The binder covers a largely hydrophobic surface of a bacterial chitooligosaccharide deacetylase, formed by helices near both ends of the target chain and by neighbouring loops. All structures and outcomes here are computed predictions, not measurements.

Target sequence: MNRRKTAIFKAGLDALHFCRAHLALAPFTAGSGVIFTLHHVLPGSPADFAPNRILAITPEFLEATVLAIRAAGLDIVSLDEARRRLLQGDDRRFACLTFDDGYRDNLVYAWPVLRRLEAPFCIYVTTCLPDHTAEPWWLILERVIAGTDRLSEPMGRGSAPLDCGNLDQKYAVYEIVYWWLRRRSEPERRAVARGLAARHGLDVRAMVAELALSWQELAELAADPLVTIGAHTVDHPMLGALPEAEAEYQMAESRRRIAERIGIRPQHFAYPYGDPASAGPREFALAARLGFATAVTTRPGVVFPDHRAHLSALPRVSLNGDYQSRKYLDLYLTGAPFALWRGFRRVDAA

Starting sequence of the 86-residue minibinder: SVDDLKVTIKPKKSKDNYTFTNKIEFDGKKYEKDLTFDKKLFASLFGLDDDDDDGEDELFFFLFELSIIAAKFYVVFYDGDYYYYY

Co-folded model of the target and the binder:
Amino acid sequence: MNRRKTAIFKAGLDALHFCRAHLALAPFTAGSGVIFTLHHVLPGSPADFAPNRILAITPEFLEATVLAIRAAGLDIVSLDEARRRLLQGDDRRFACLTFDDGYRDNLVYAWPVLRRLEAPFCIYVTTCLPDHTAEPWWLILERVIAGTDRLSEPMGRGSAPLDCGNLDQKYAVYEIVYWWLRRRSEPERRAVARGLAARHGLDVRAMVAELALSWQELAELAADPLVTIGAHTVDHPMLGALPEAEAEYQMAESRRRIAERIGIRPQHFAYPYGDPASAGPREFALAARLGFATAVTTRPGVVFPDHRAHLSALPRVSLNGDYQSRKYLDLYLTGAPFALWRGFRRVDAA
Amino acid sequence: SVDDLKVTIKPKKSKDNYTFTNKIEFDGKKYEKDLTFDKKLFASLFGLDDDDDDGEDELFFFLFELSIIAAKFYVVFYDGDYYYYY
Repeated sequence: MNRRKTAIFKAGLDALHFCRAHLALAPFTAGSGVIFTLHHVLPGSPADFAPNRILAITPEFLEATVLAIRAAGLDIVSLDEARRRLLQGDDRRFACLTFDDGYRDNLVYAWPVLRRLEAPFCIYVTTCLPDHTAEPWWLILERVIAGTDRLSEPMGRGSAPLDCGNLDQKYAVYEIVYWWLRRRSEPERRAVARGLAARHGLDVRAMVAELALSWQELAELAADPLVTIGAHTVDHPMLGALPEAEAEYQMAESRRRIAERIGIRPQHFAYPYGDPASAGPREFALAARLGFATAVTTRPGVVFPDHRAHLSALPRVSLNGDYQSRKYLDLYLTGAPFALWRGFRRVDAA
Repeated sequence: SVDDLKVTIKPKKSKDNYTFTNKIEFDGKKYEKDLTFDKKLFASLFGLDDDDDDGEDELFFFLFELSIIAAKFYVVFYDGDYYYYY
């Protein structure tokens, strides 16, 4: 997302790789396994302005990822099998492939690759997407900026317009408005995104109808024994910013809707956004009280044996679309970058 | 972007550990993080002999370099830009 930070991170990863420290650290840092975060699988190259390309990998890189995981000696398994290994002290290293939200490209482009490679995977469903009532504000923002030279009232009523007539301006405006929206309340974020769509002529309903899996398509995926369906709330809120009863409703109601529409009661949950501000100890306790077998964050890290006591706060490693390289996969599978960042702290459940 | 990143590292040496305090400035924000390495564990991991002066110096410089690398990761992970909180 931030180009300066991307260059800094790649420089750190390249330095780690050149000095081969990741290989030396691996016996200490690799842990029990890795849960990967994915969103979109799309062929080809992104448009020049595509800030959300960071959420997308190609089908070819998805295949390369499966092959790299297996070449490193890890089994690709379901979340149920990963949980079993943690609880029973089975030290065979695992990887899990997990997709957030429930996008149609998972059926069109991911499923054919993973089925052919016999690789289990999970889709965490945000139920407003297959209901076709979603208002995905980050995609609304991207599409609106792409289609205009000047963004009207981008940070609420009365805010000064922002010029975005060239590519550099478009990326700068996306970053400014994205983080401003992340810090808003749910009602304000929705109102601003809706207003942007209306003022700039974006048909959000049509966009979602093309983008999202239907309930029928989810039922088709769920019939494959390789596919696990998990829950990802109803409306994709920052759960940590909600009153507890509303956070519980979002979690429980998404589970109920999935069971109603496709006959499967999800046993696995993913927290929207998944950072500490969005999901903390209250949300971890909610997931456990609701009886989810596992719940995953986006806190960067590999899974260690001690996570058997923290199954509601499992870390993940994001497959970023700007990092589609075997070199970076090999680094992630050693756990070394995350160990260095965390100061070798293995569990982060605070 | 290059002029925006400042890293100052203060090593602290004890009998059993090296600790590196990273003071990081980026984009008007300041961060401070400690990274502590057990001497014997990391000498073993890197195949270095920590029983003599040359081995101890080599271990120190490797761990100092790892602390520099870790500072870059702190900058990236602080605001969550890599992990796409969606």

Each step makes substitutions in the incumbent, the best binder so far.

## Step 1

Binder Tyr78, in helix 2, has no steady partner, while Tyr86, ending the tail, touches target Leu55, Tyr178 and His236. Does Tyr78Glu+Tyr86Gln weaken or strengthen the association?

It is predicted to strengthen it, and both substitutions are kept. Glu78 hydrogen-bonds to target Trp341; Gln86 bonds to target Ser318 and rests against Tyr273 and Thr298. Either new hydrogen bond could contribute.

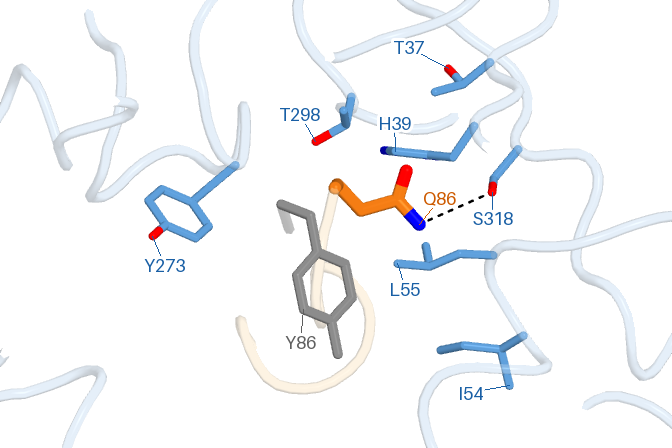
Tyr86Gln, old side chain gray and new orange, with target residues including Tyr273, Thr298 and Ser318 in blue. Here and below, any dashes link polar atoms that lie close in one sampled model; the description keeps to bonds found in a majority of the models.

## Step 2

In binder helix 2, Ile69 touches target Gly12, Ala15 and Leu16, and Phe77 touches target Phe9, Pro300, Phe338 and Trp341. The tail's Tyr82 also meets Phe9. Is Ile69His+Phe77Trp+Tyr82Phe likely to strengthen binding?

No, it probably weakens it greatly. Binder Trp77 and Phe82 add contacts, but His69 retains only target Ala15. A polar ring may suit this nonpolar patch poorly.

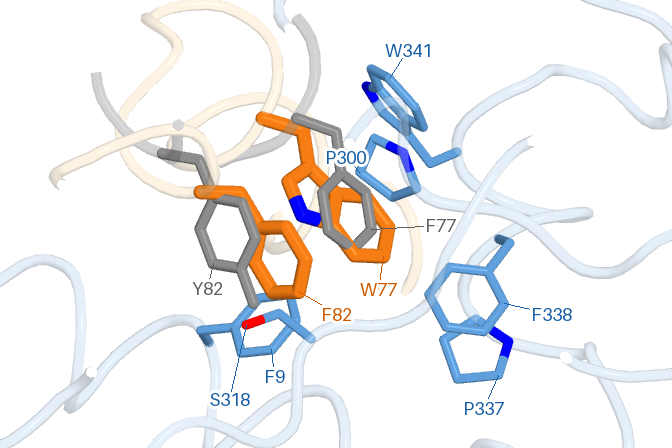
Phe77Trp and Tyr82Phe with target Phe9, Pro300 and Trp341.

## Step 3

Binder Phe46, in helix 1, covers target Ala21, Ala24 and Leu25. In helix 2, Leu66 touches target Ala21, and Phe73 sits among target Phe9, Gly12, Leu13, Leu16, Pro337, Leu340 and Trp341. Does Phe46Tyr+Leu66Gln+Phe73Gly hold on more tightly?

Seemingly not; its predicted grip loosens sharply, and no reliable bound arrangement emerges. Glycine removes a ring bridging both ends of the target chain, a plausible cause.

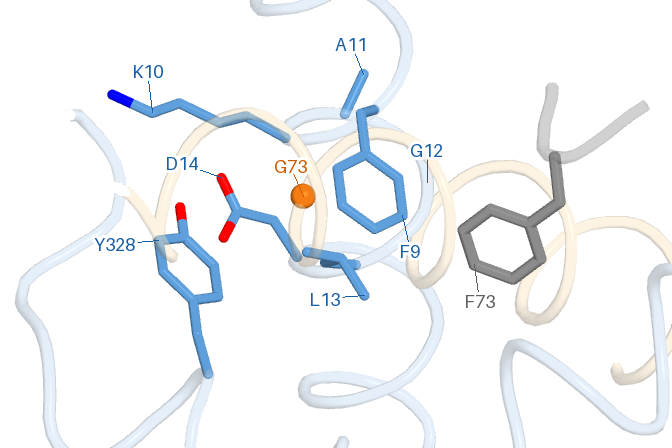
Phe73Gly, overlaid on the earlier design's pose, with target Phe9, Gly12 and Leu13.

## Step 4

Binder Ile69 lies over target Gly12, Ala15 and Leu16; Val76, along the same binder helix, meets target Ile8 and Phe9. Is Ile69Tyr+Val76Trp a gain-of-affinity change?

No, predicted affinity falls steeply. The binder's placement becomes uncertain, perhaps because two bulky rings cannot fit between closely packed helices.

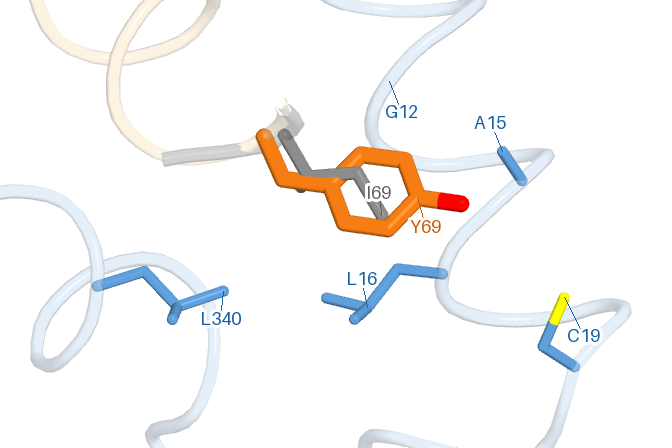
Ile69Tyr with target Gly12, Ala15 and Leu16.

## Step 5

Binder Phe26, in strand 2, touches target Arg4, Lys5 and Ile8. In the tail, Tyr82 meets target Phe9, and Tyr83 meets target Asp275, Pro276 and Thr298 through Pro300. Up, down, or flat: binding after Phe26Glu+Tyr82Phe+Tyr83Phe?

About flat, as modelled, so the incumbent stays. Glu26 forms salt bridges with target Arg4 and Lys5, and both new phenylalanines touch target Phe9. Lost contacts, including those with target Cys19 and Ala21, may offset these gains.

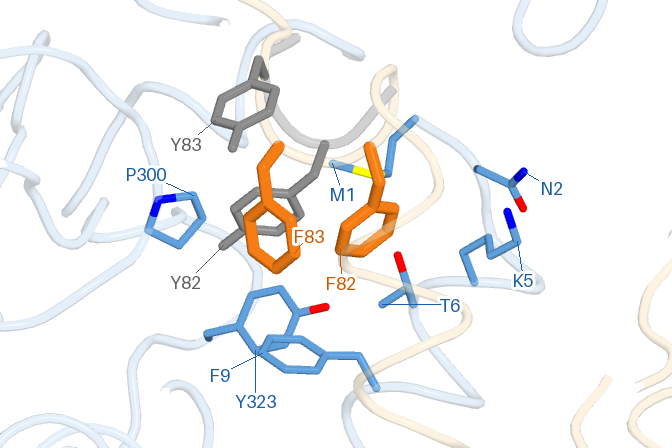
Tyr82Phe and Tyr83Phe with target Lys5, Phe9 and Pro300.

## Step 6

Binder Ile69 and Phe73 share target Gly12 and Leu16 as partners. How does Ile69Val+Phe73Asn fare compared with the incumbent?

It fares far worse in the prediction, with no dependable pose. Valine only trims a methyl group, so small, polar asparagine in the ring's hydrophobic site is the likelier cause.

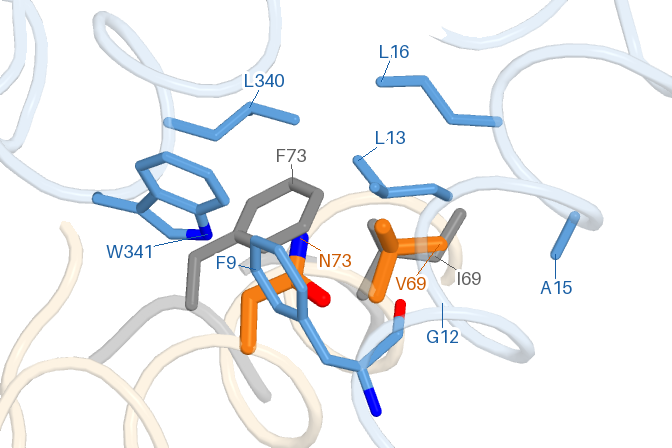
Ile69Val and Phe73Asn with target Gly12, Leu16 and Leu340.

## Step 7

Binder Asp27, in a loop, forms a salt bridge with target Arg4, while binder Phe73 spans the patch around target Leu13 and Leu340. Does Asp27Glu+Phe73Asn weaken or strengthen the association?

It weakens the computed association greatly, leaving the pose unresolved. Since glutamate preserves the charge, suspicion again falls on losing the ring.

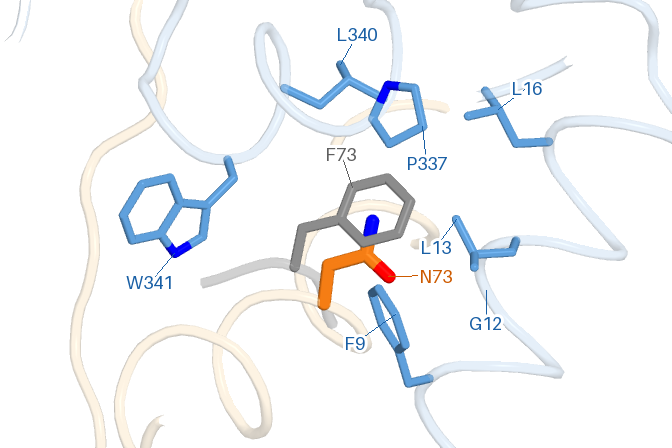
Phe73Asn with target Phe9, Leu13 and Leu340.

## Step 8

Binder Ile69 contacts target Gly12, Ala15 and Leu16; binder Tyr83 leans on the target loops around Pro276 and Pro300. Is Ile69Tyr+Tyr83Ile likely to strengthen binding?

No, weaker binding is expected. Tyr69 trades target Gly12 for Cys19, Ile83 keeps only target Thr298 and Pro300, and binder Gln86 loses its bond to target Ser318. Poorer fit at either site could be responsible.

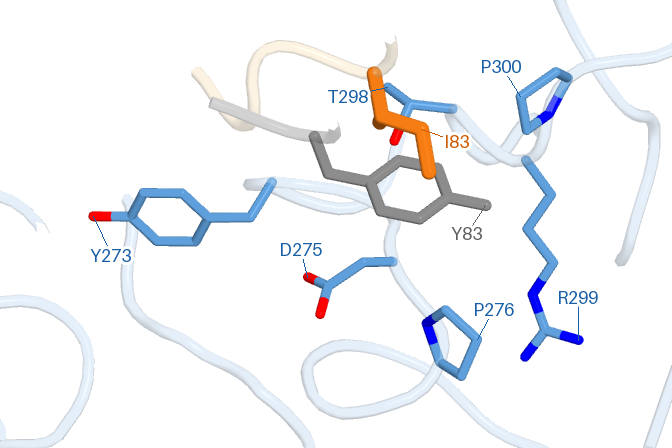
Tyr83Ile with target Pro276, Thr298 and Pro300.

## Step 9

Binder Ile69 and Phe73 both cover target Gly12 and Leu16, while the tail's Tyr85 touches target Ile54, Leu55, Tyr174 and Tyr178. Does Ile69Leu+Phe73Gly+Tyr85Met hold on more tightly?

Seemingly not; its modelled grip is much looser, and its contacts cannot be trusted. A cavity left at binder position 73 would explain this, though the other substitutions may contribute.

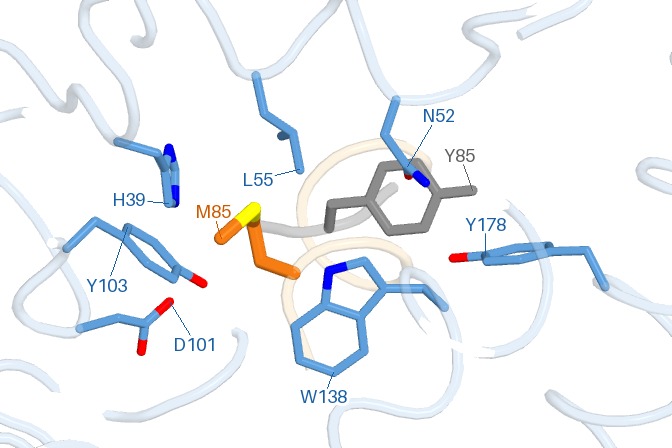
Tyr85Met with target His39, Leu55 and Tyr178.

## Step 10

Binder Thr36, in strand 3, grazes target Phe344, and binder Tyr83 lies against target Asp275, Pro276 and Thr298 through Pro300. Is Thr36Val+Tyr83Asn a gain-of-affinity change?

Yes, predicted affinity improves, making this the incumbent. Val36 remains peripheral, whereas Asn83 hydrogen-bonds to target Ser318 and the Thr298 backbone. A compact amide seems to suit these polar groups, although valine's preference for strands might also help.

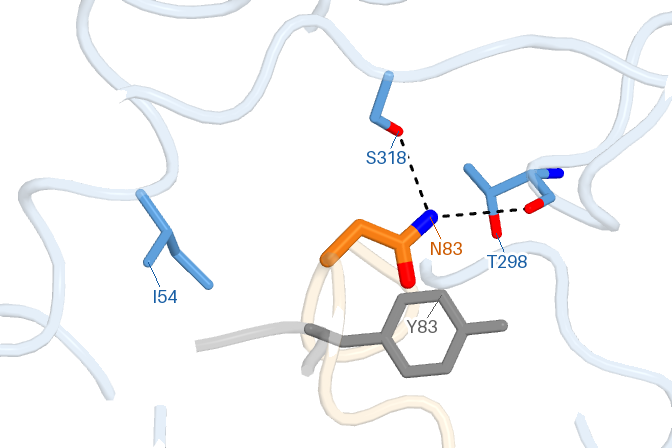
Tyr83Asn, with the old binder overlaid on the new pose, near target Ile54, Thr298 and Ser318.

## Step 11

Binder Ile69 sits by target Gly12, binder Phe77 among target Phe9, Pro300, Pro337, Phe338 and Trp341, and binder Gln86 against target Leu55, Tyr178 and Tyr273. Up, down, or flat: binding after Ile69Met+Phe77His+Gln86Asn?

Far down, by prediction, with no convincing placement. Polar histidine in a hydrophobic pocket is one possible cause; flexible methionine replacing branched isoleucine is another.

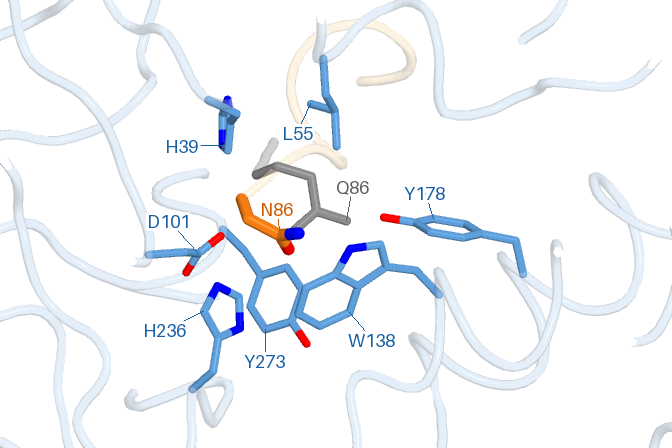
Gln86Asn with target Leu55, Tyr178 and Tyr273.

## Step 12

Binder Lys23, in strand 2, lacks a steady partner. The tail's Tyr84 touches target Ile54, Tyr178 and Trp179, and its side chain hydrogen-bonds to target Met1 and Glu175. How does Lys23Asn+Tyr84Ser fare compared with the incumbent?

About equally in the prediction, so neither is kept. Asn23 finds no lasting contact, while Ser84 retains target Trp179 and backbone hydrogen bonds to target Tyr178 and Arg182. The ring thus appears dispensable.

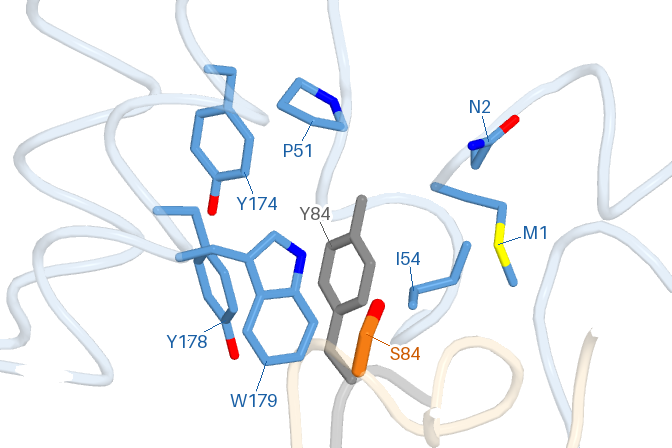
Tyr84Ser with target Ile54, Tyr178 and Trp179.

## Step 13

Binder Lys72, in helix 2, touches target Ile8, Ala11 and Gly12. In the tail, Tyr84 lies by target Tyr178 and Trp179, and Tyr85 contacts target Arg182, Asp275 and Thr298. Does Lys72Met+Tyr84Ser+Tyr85Arg weaken or strengthen the association?

It weakens the modelled association. Met72 keeps the same partners, and Arg85 forms a salt bridge with target Glu175 and takes over the backbone bonds to Tyr178 and Arg182, leaving binder Ser84 almost disengaged. This tail shift, or losing lysine's charge, may be costly.

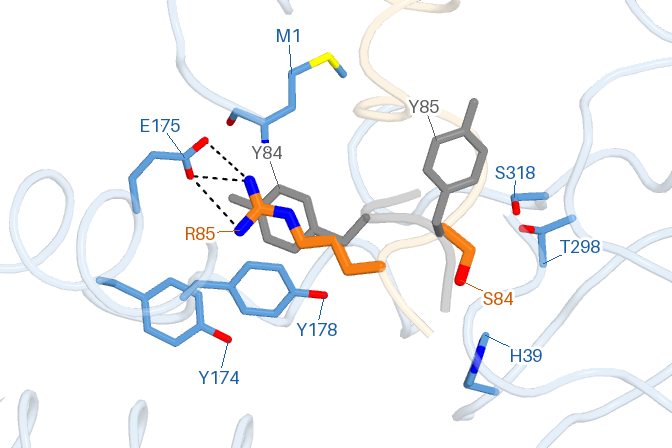
Tyr84Ser and Tyr85Arg with target Glu175, Tyr178 and Thr298.

## Step 14

Binder Phe26 touches target Arg4, Lys5 and Ile8; binder Lys33, in strand 3, skims target Trp341; and binder Phe77 fills the pocket around target Phe338. Is Phe26Leu+Lys33Gln+Phe77Leu likely to strengthen binding?

Yes, stronger binding is predicted, and all three are kept. Gln33 hydrogen-bonds to the backbone of target Leu340 and Trp341. Leu26 retains target Lys5 and Ile8, and Leu77 retains target Phe9, Pro300, Phe338 and Trp341. Adding polar bonds while preserving most packing may explain the gain.

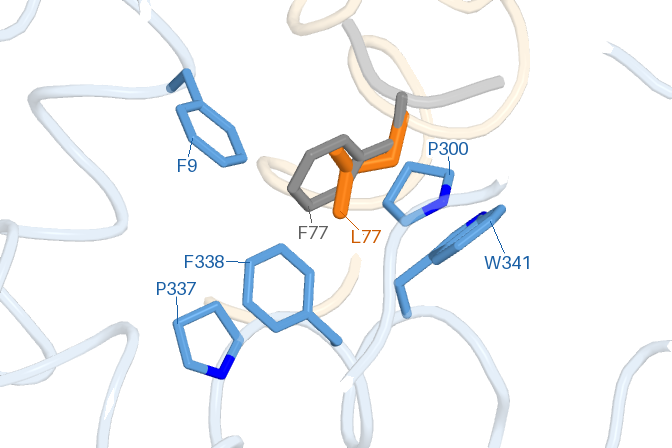
Phe77Leu with target Phe9, Pro300, Phe338 and Trp341.

## Step 15

Binder Leu5, in a loop, brushes target Ile8; binder Phe37, in strand 3, meets target Phe344; and binder Ile69 covers target Gly12, Ala15 and Leu16. Does Leu5Phe+Phe37Trp+Ile69Tyr hold on more tightly?

Seemingly not; its computed grip loosens greatly. Phe5 settles against target Ile8 and Trp37 adds target Leu340, but Tyr69 loses target Gly12, and binder Phe46 leaves target Ala21 and Leu25. The added bulk may pry the surfaces apart.

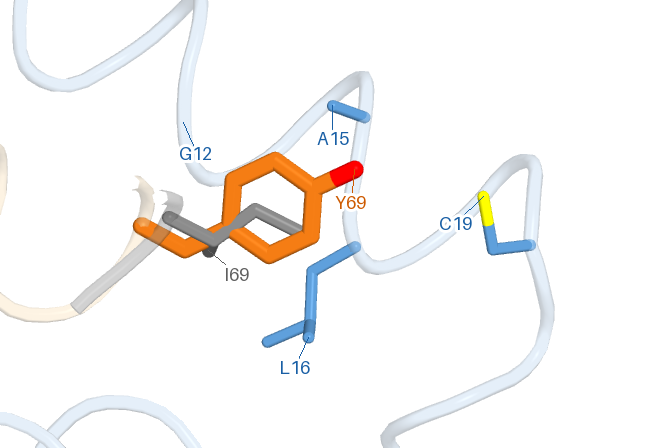
Ile69Tyr with target Gly12, Ala15, Leu16 and Cys19.

## What the predictions favor

The best design comes from step 14 and is predicted to bind far better than the start. It carries Phe26Leu+Lys33Gln+Thr36Val+Phe77Leu+Tyr78Glu+Tyr83Asn+Tyr86Gln.

Final sequence: SVDDLKVTIKPKKSKDNYTFTNKIELDGKKYEQDLVFDKKLFASLFGLDDDDDDGEDELFFFLFELSIIAAKFYVVLEDGDYNYYQ

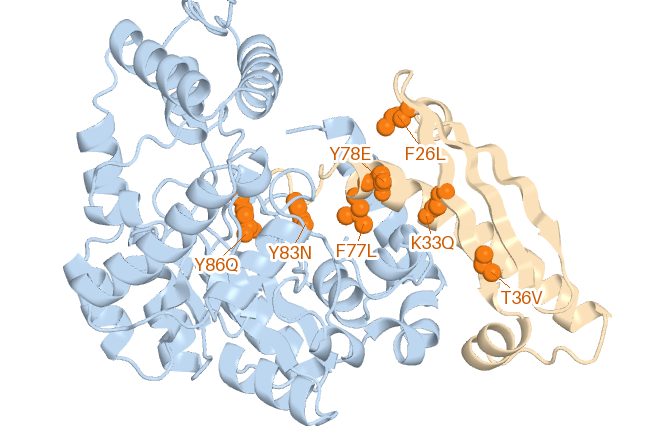
The final complex, target pale blue and binder pale orange, with side chains changed from the start as orange spheres.

No substitution is tested alone, so each preference is an inference. The predictions favor a closely fitting hydrophobic face on binder helix 2: phenylalanine at 73, isoleucine at 69, and leucine or phenylalanine at 77. Binder Phe37, Leu41, Phe42, Leu45 and Phe46 extend this nonpolar cover.

Around that core, they favor hydrogen-bonding side chains: binder Gln33 and Glu78 near target Trp341, Asn83 at target Thr298 and Ser318, and Gln86 ending the tail. Binder Asp27, Asp79 and Asp81 complement target Arg4 and Lys5, though the variant adding another acid there brings no net gain.

Avoid glycine or asparagine at binder position 73 and bulky rings at 69, and be wary of histidine or tryptophan at 77. Extra contacts elsewhere do not appear to compensate for disturbing this core.